Designing a minibinder for an asterid acyl-CoA N-acyltransferase

The surface this binder covers combines short helices, a strand and several loops, offering aromatic rings, prolines and exposed backbone. It belongs to an acyl-CoA N-acyltransferase protein from asterids, possibly a single domain of it.

Target sequence: MEEITIQSDNKPSDEDFSNISLRLLDLSDVDDFMEWATDPQVAQFCSWDTFTSKEQAMAYIADFIVPHPWLRAICLGDRAIGTISVLQNPGVENSCRGEIGYVLGSKYWGKGIATRAVKMVATDIFVEWPHLERLEGLVDVDNKGSQRVLEKAGFVREGVLRKYFLQKGRARDMVIFSLLSTESQVNSFNYS

Starting 63-residue binder: MKEFIFEIATVRTPDGLRPRFTAKLPNGPMAFKELDRNVDEISIDELLELFDEFIEKILEKEG

Backbone model:
Amino acid sequence: MEEITIQSDNKPSDEDFSNISLRLLDLSDVDDFMEWATDPQVAQFCSWDTFTSKEQAMAYIADFIVPHPWLRAICLGDRAIGTISVLQNPGVENSCRGEIGYVLGSKYWGKGIATRAVKMVATDIFVEWPHLERLEGLVDVDNKGSQRVLEKAGFVREGVLRKYFLQKGRARDMVIFSLLSTESQVNSFNYS
Amino acid sequence: MKEFIFEIATVRTPDGLRPRFTAKLPNGPMAFKELDRNVDEISIDELLELFDEFIEKILEKEG
Repeated sequence: MEEITIQSDNKPSDEDFSNISLRLLDLSDVDDFMEWATDPQVAQFCSWDTFTSKEQAMAYIADFIVPHPWLRAICLGDRAIGTISVLQNPGVENSCRGEIGYVLGSKYWGKGIATRAVKMVATDIFVEWPHLERLEGLVDVDNKGSQRVLEKAGFVREGVLRKYFLQKGRARDMVIFSLLSTESQVNSFNYS
Repeated sequence: MKEFIFEIATVRTPDGLRPRFTAKLPNGPMAFKELDRNVDEISIDELLELFDEFIEKILEKEG
């Protein structure tokens, strides 16, 4: 299962998209990573528990983030403020689909940043992975902010998967969203 | 109750079909290793040796 989606439920009226960028995350980002990795509000919809030391975070970055098949830091200027990832479904028969996940530090919620990052990935990933036709998001039904992020990014809500995923010992109902490669290309050409 | 999942799977990449190792440990993150060779370029014996190395590395960090 890909990284748990973290909510952003508002878009500020005065958005500055020039400072949002995506790049690889590595050990030099550990201090920034610690800001959201220690925040229980962020961890509540993630598979991991809050980190308690810089050493634990460094190990996580080196052993799990860096080897991840497709993961980027979401950056505001030079500062890493979250992550966004795509995990291709395993198996040749599933190769047309992948799963998006994202995490954003709680002080950056409600500013349209997650929506911007999701749109950037949706534009790029279908070009980078031409075999991919479908990008999925699975969002806890109680995570309304992340549901709104995917809706604003052009994903289609396909329904609720009841008792679909165990998270921290509890079965969760998940909303499934999707974006098709043909839909991403339409969004990329909105200049008329 | 603790659960360990270790998986070898084939994934499609722009460069071909490649093996991916995945580990999920109790209350821990998922760990990955995608090999940089296509599945038809590696013997089963070598694949299993690499998988054993991956498992040992993950369990040393947990244990």

All structures and binding effects here are predicted by computation rather than measured. Each round alters the current lead, the best design so far. Substituted positions are the binder's, and the residues they touch are the target's.

Q: Round 1 changes P to N at position 14, a loop residue against target W129, and R to Y at position 20, which touches L87 and hydrogen-bonds to Q88's backbone. Is predicted binding stronger or weaker?

A: Weaker. No reliable pose emerges, so the cause is unclear.

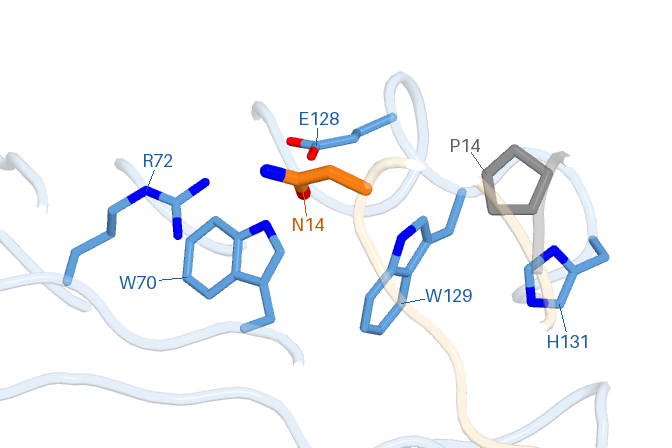
P to N at position 14, overlaid on the earlier pose near target W129, with the old side chain gray, the new orange and target residues blue. The close-ups each come from a single predicted structure, whose polar contacts are dashed; a bond that most other predictions lack is treated as absent in the text.

Q: Round 2 changes T to K at position 10 and R to Y at position 12, in the first strand. T10's backbone bonds to target G91, and R12's to Q88 and H131. How does the variant compare?

A: It is predicted to fall short, with no dependable pose to explain why.

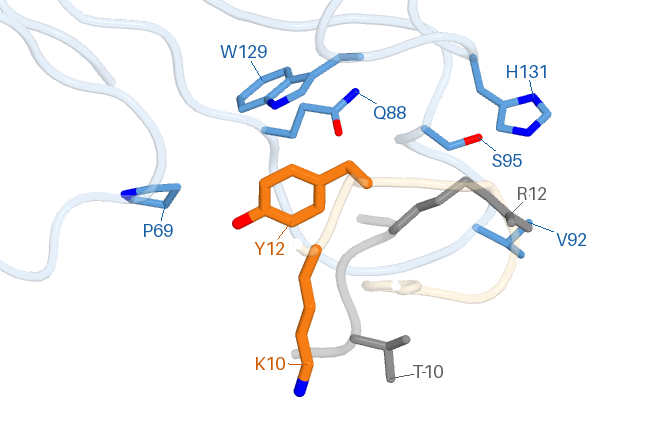
R to Y at position 12 and T to K at position 10, near target Q88 and H131.

Q: Round 3 changes P to M at position 29, against target Y60 and F64, and E to Y at position 62, a helix residue without steady contact. What happens to predicted affinity?

A: It rises greatly, making this the current lead. M29 additionally reaches target W48, Y62 hydrogen-bonds to D63 and touches F64, and binder L25 also meets F64. Together they probably bury this aromatic patch better.

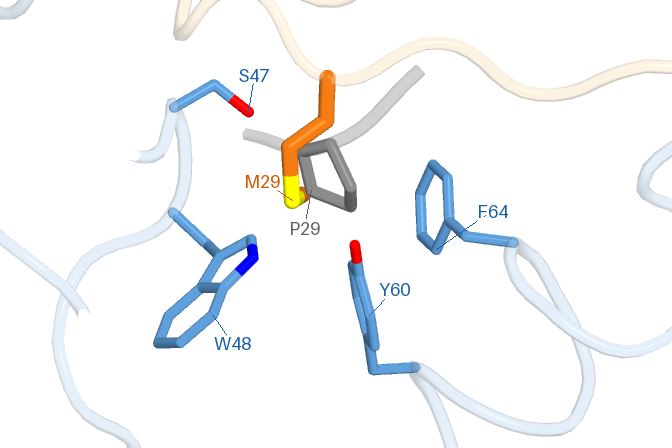
P to M at position 29, near target W48, Y60 and F64.

Q: Round 4 changes R to K at position 12, against target S95 and H131, and F to W at position 32, against H68, P69 and L87. Is the modelled binder stronger or weaker?

A: Much weaker. Both positions keep their partners, so the contacts leave this unexplained.

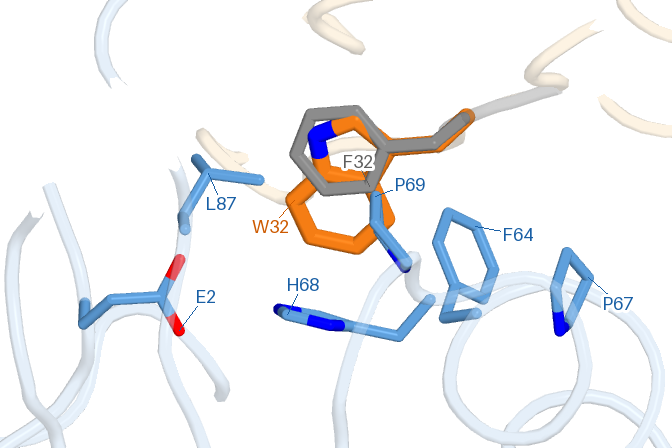
F to W at position 32, near target H68, P69 and L87.

Q: Round 5 changes L to I at position 25, against target F64; F to Y at position 32, against H68, P69 and L87; and K to A at position 61, salt-bridged to D63. How does it compare?

A: Predicted binding falls short. I25 and Y32 keep their partners, but A61 loses the salt bridge, a plausible cause.

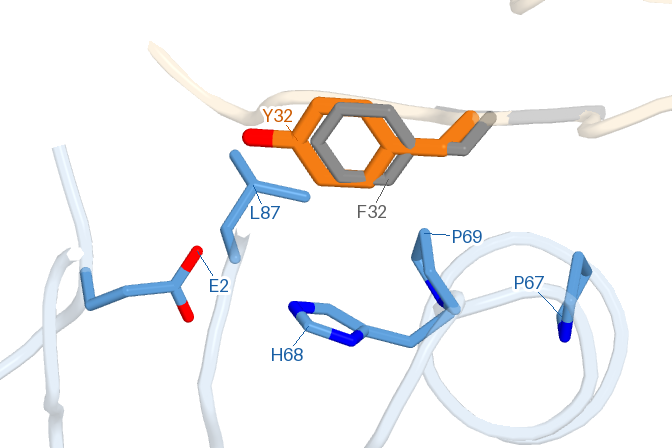
F to Y at position 32, near target H68, P69 and L87.

Q: Round 6 changes R to A at position 12, against target S95 and H131, and Y to P at position 62, against D63 and F64. How does computed affinity respond?

A: It drops sharply. A12 loses S95 and P62 has no lasting contact. Proline may also disturb the helix.

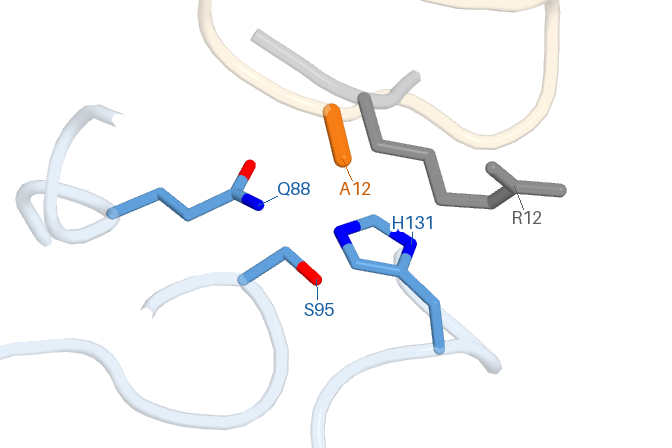
R to A at position 12, near target Q88, S95 and H131.

Q: Round 7 changes A to L at position 9, which grazes target P90, and P to A at position 14, against W129. Is stronger or weaker binding expected?

A: Weaker. L9 settles against P90, but A14 loses W129, which may outweigh that gain.

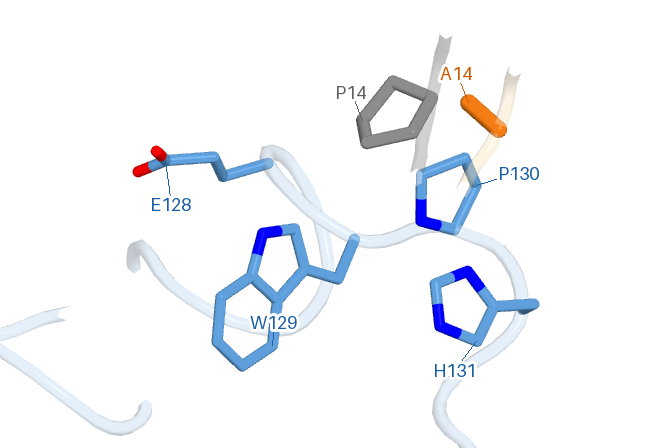
P to A at position 14, near target W129 and H131.

Q: Round 8 changes A to Y at position 31 and E to L at position 34, third-strand residues touching target F64 and P69 respectively. How does the variant fare?

A: Far worse, by prediction. Y31 shifts to D63, L34 leaves P69, and binder L25, M29 and Y62 all lose F64. The larger ring may crowd that cluster.

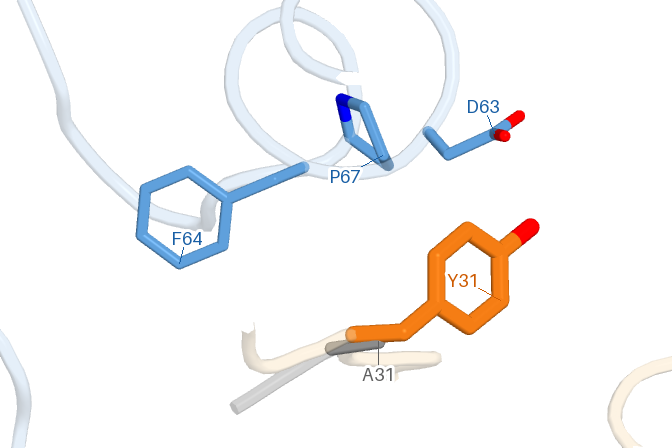
A to Y at position 31, near target D63 and F64.

Q: Round 9 changes L to I at position 17, against target V92; E to G at position 34, against P69; and K to Q at position 61, paired with D63. What happens to modelled affinity?

A: It falls steeply. I17 keeps V92, but the P69 contact and salt bridge vanish, and binder R20 loses L87. These losses probably add up.

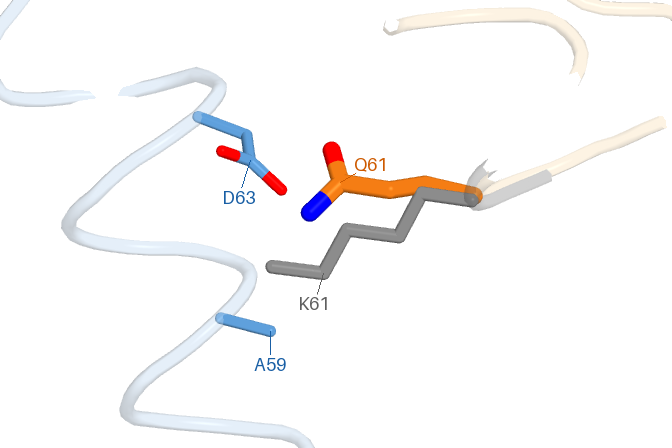
K to Q at position 61, near target A59 and D63.

Q: Round 10 changes A to S at position 9, beside target P90; R to F at position 12, against S95 and H131; and Y to N at position 62, against D63 and F64. Is predicted binding stronger or weaker?

A: Much weaker. S9 and F12 preserve their contacts, while N62 loses D63 and only brushes F64, suggesting it is too short.

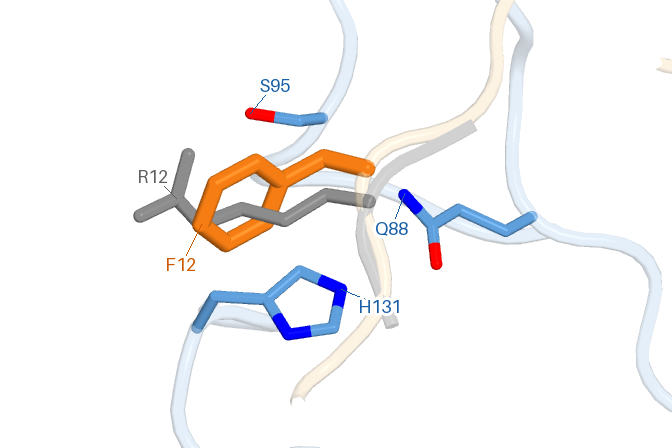
R to F at position 12, near target Q88, S95 and H131.

Q: Round 11 changes M to V at position 30, which skims target F64, and F to I at position 32, against H68, P69 and L87. How does it compare?

A: It closely matches the current lead in predicted affinity and is not adopted. V30 still skims F64, and I32 keeps P69 and L87, which may suffice.

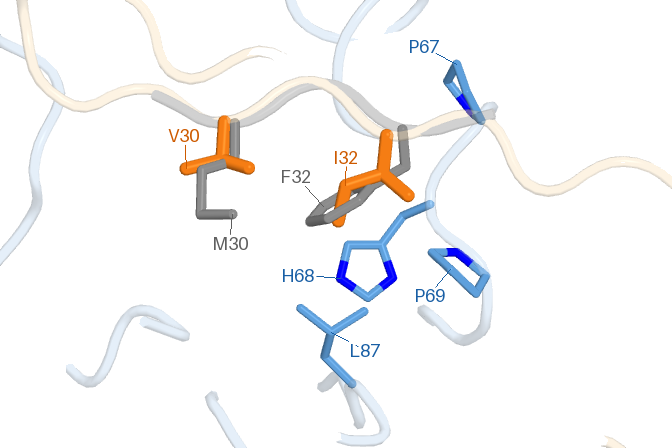
F to I at position 32 and M to V at position 30, with target P69 and L87.

Q: Round 12 changes A to M at position 9, beside target P90, and A to L at position 31, against F64. How does computed affinity respond?

A: It decreases greatly, with no reliable pose. Crowding at position 31 would fit round 8, but neither substitution is tested alone.

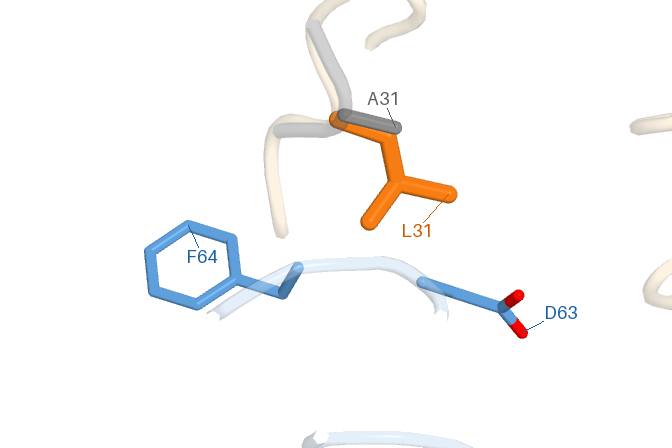
A to L at position 31, near target D63 and F64.

Q: Round 13 changes F to M at position 32, against target H68, P69 and L87, and Y to E at position 62, against D63 and F64. Is stronger or weaker binding expected?

A: Much weaker. M32 trades P69 for F64 and a backbone bond to D63, E62 disengages, and binder L25 and M29 lose F64. Target D63 may repel the glutamate.

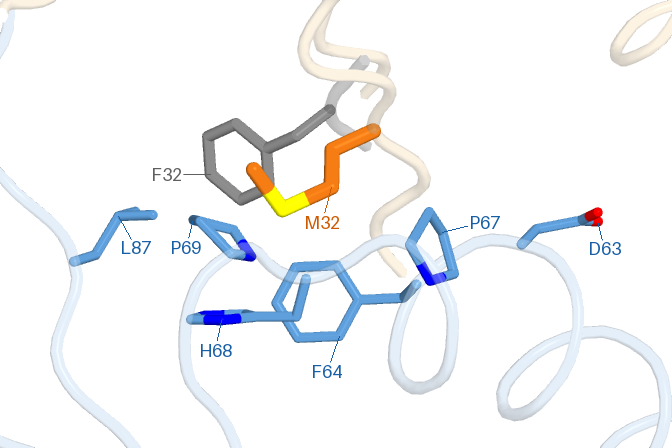
F to M at position 32, near target D63, F64 and H68.

Q: Round 14 changes R to S at position 20, touching target L87 and Q88; M to K at position 30, beside F64; and F to T at position 32, against H68, P69 and L87. How does it fare?

A: It is predicted to fall far short. No trustworthy pose emerges, though smaller polar residues may leave L87 uncovered.

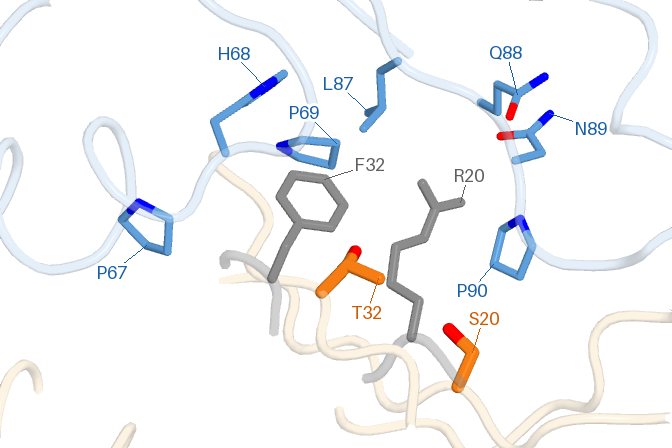
F to T at position 32 and R to S at position 20, near target P69, L87 and Q88.

Q: Round 15 changes V to I at position 11, against target P90, and M to Q at position 30, which grazes F64. What happens to predicted affinity?

A: It increases, and both substitutions carry forward. I11 adds Q88, while Q30 only brushes target M1 and F64, so isoleucine's extra carbon is the likelier contributor.

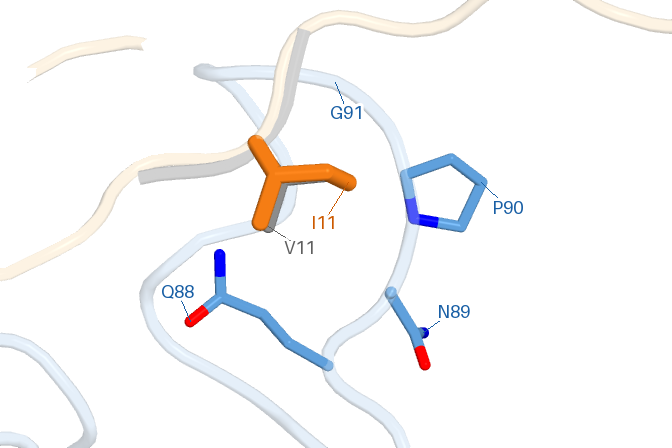
V to I at position 11, near target Q88 and P90.

Q: Round 16 changes T to E at position 13, which skims target H131, and L to Y at position 25, against F64. Is the modelled binder stronger or weaker?

A: Weaker. E13 grazes W129 and H131, and Y25 keeps F64, but binder P14 loses W129 and Y62 loses D63. The new residues may displace their neighbours.

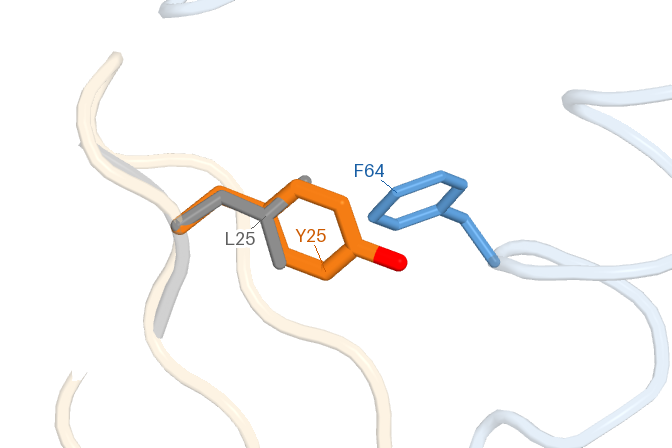
L to Y at position 25, near target F64.

Q: Round 17 changes A to S at position 9, now against target P90; R to Y at position 12, against S95 and H131; and I to F at position 58, a helix residue without steady contact. How does it compare?

A: It is predicted to outperform the current lead and replaces it. S9 and Y12 keep their packing, though position 12's bond to H131 and binder P14's contact with W129 go. F58 meets D63 and F64, and binder K57 gains a salt bridge to D63. These helix contacts may explain the gain.

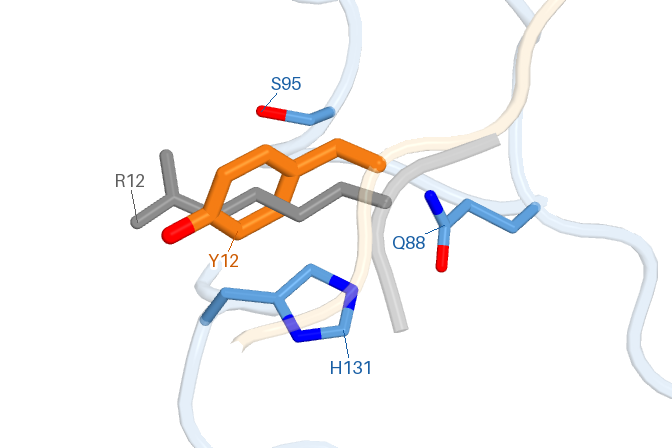
R to Y at position 12, near target Q88, S95 and H131.

Q: Round 18 changes M to F at position 29, against target W48, Y60 and F64, and F to T at position 58, against D63 and F64. How does computed affinity respond?

A: It decreases. F29 adds target F51, but T58 loses contact and binder K57's salt bridge breaks, probably outweighing the addition.

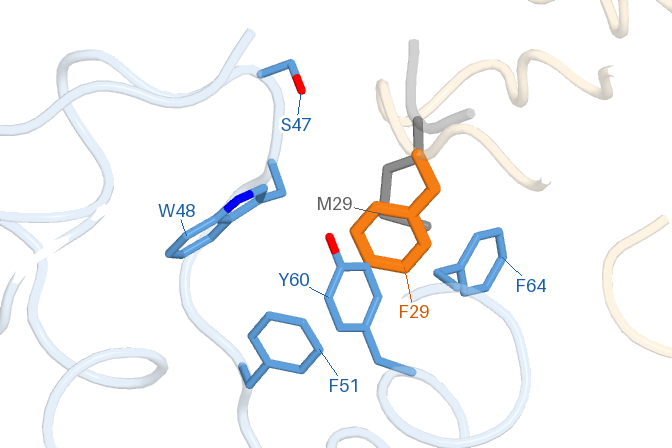
M to F at position 29, near target W48, F51, Y60 and F64.

The round 17 design is the best overall, predicted to bind far better than the start.

Final sequence: MKEFIFEISTIYTPDGLRPRFTAKLPNGMQAFKELDRNVDEISIDELLELFDEFIEKFLEKYG

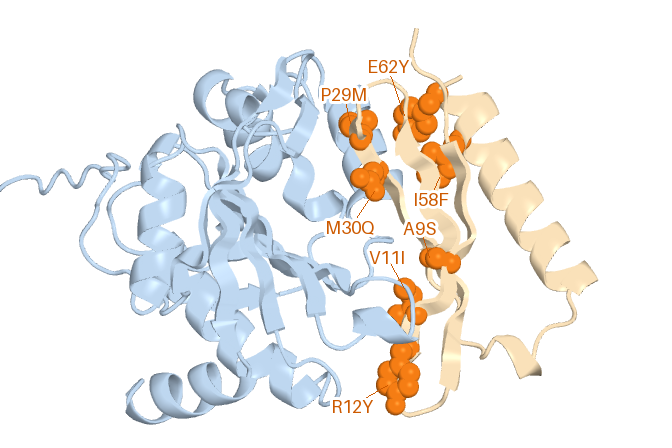
The final complex, with the target pale blue, the binder pale orange and side chains that differ from the start as orange spheres.

The predictions favor surrounding target F64 with hydrophobic and aromatic side chains: binder L25, M29, F58 and Y62, with a small alanine at position 31. Target D63 suits the positive charges of binder K57 and K61 and a hydrogen bond from Y62. Position 32 appears to need a hydrophobic residue, phenylalanine or possibly isoleucine, over target P69 and L87, supported by binder R20 and E34. Along the first strand, the models favor backbone bonds from positions 10 and 12, with I11 against target Q88 and P90.

They disfavor bulk at position 31, replacing Y62 with proline, asparagine or glutamate, and giving up salt bridges to target D63. Because every round combines substitutions, each of these preferences remains an inference.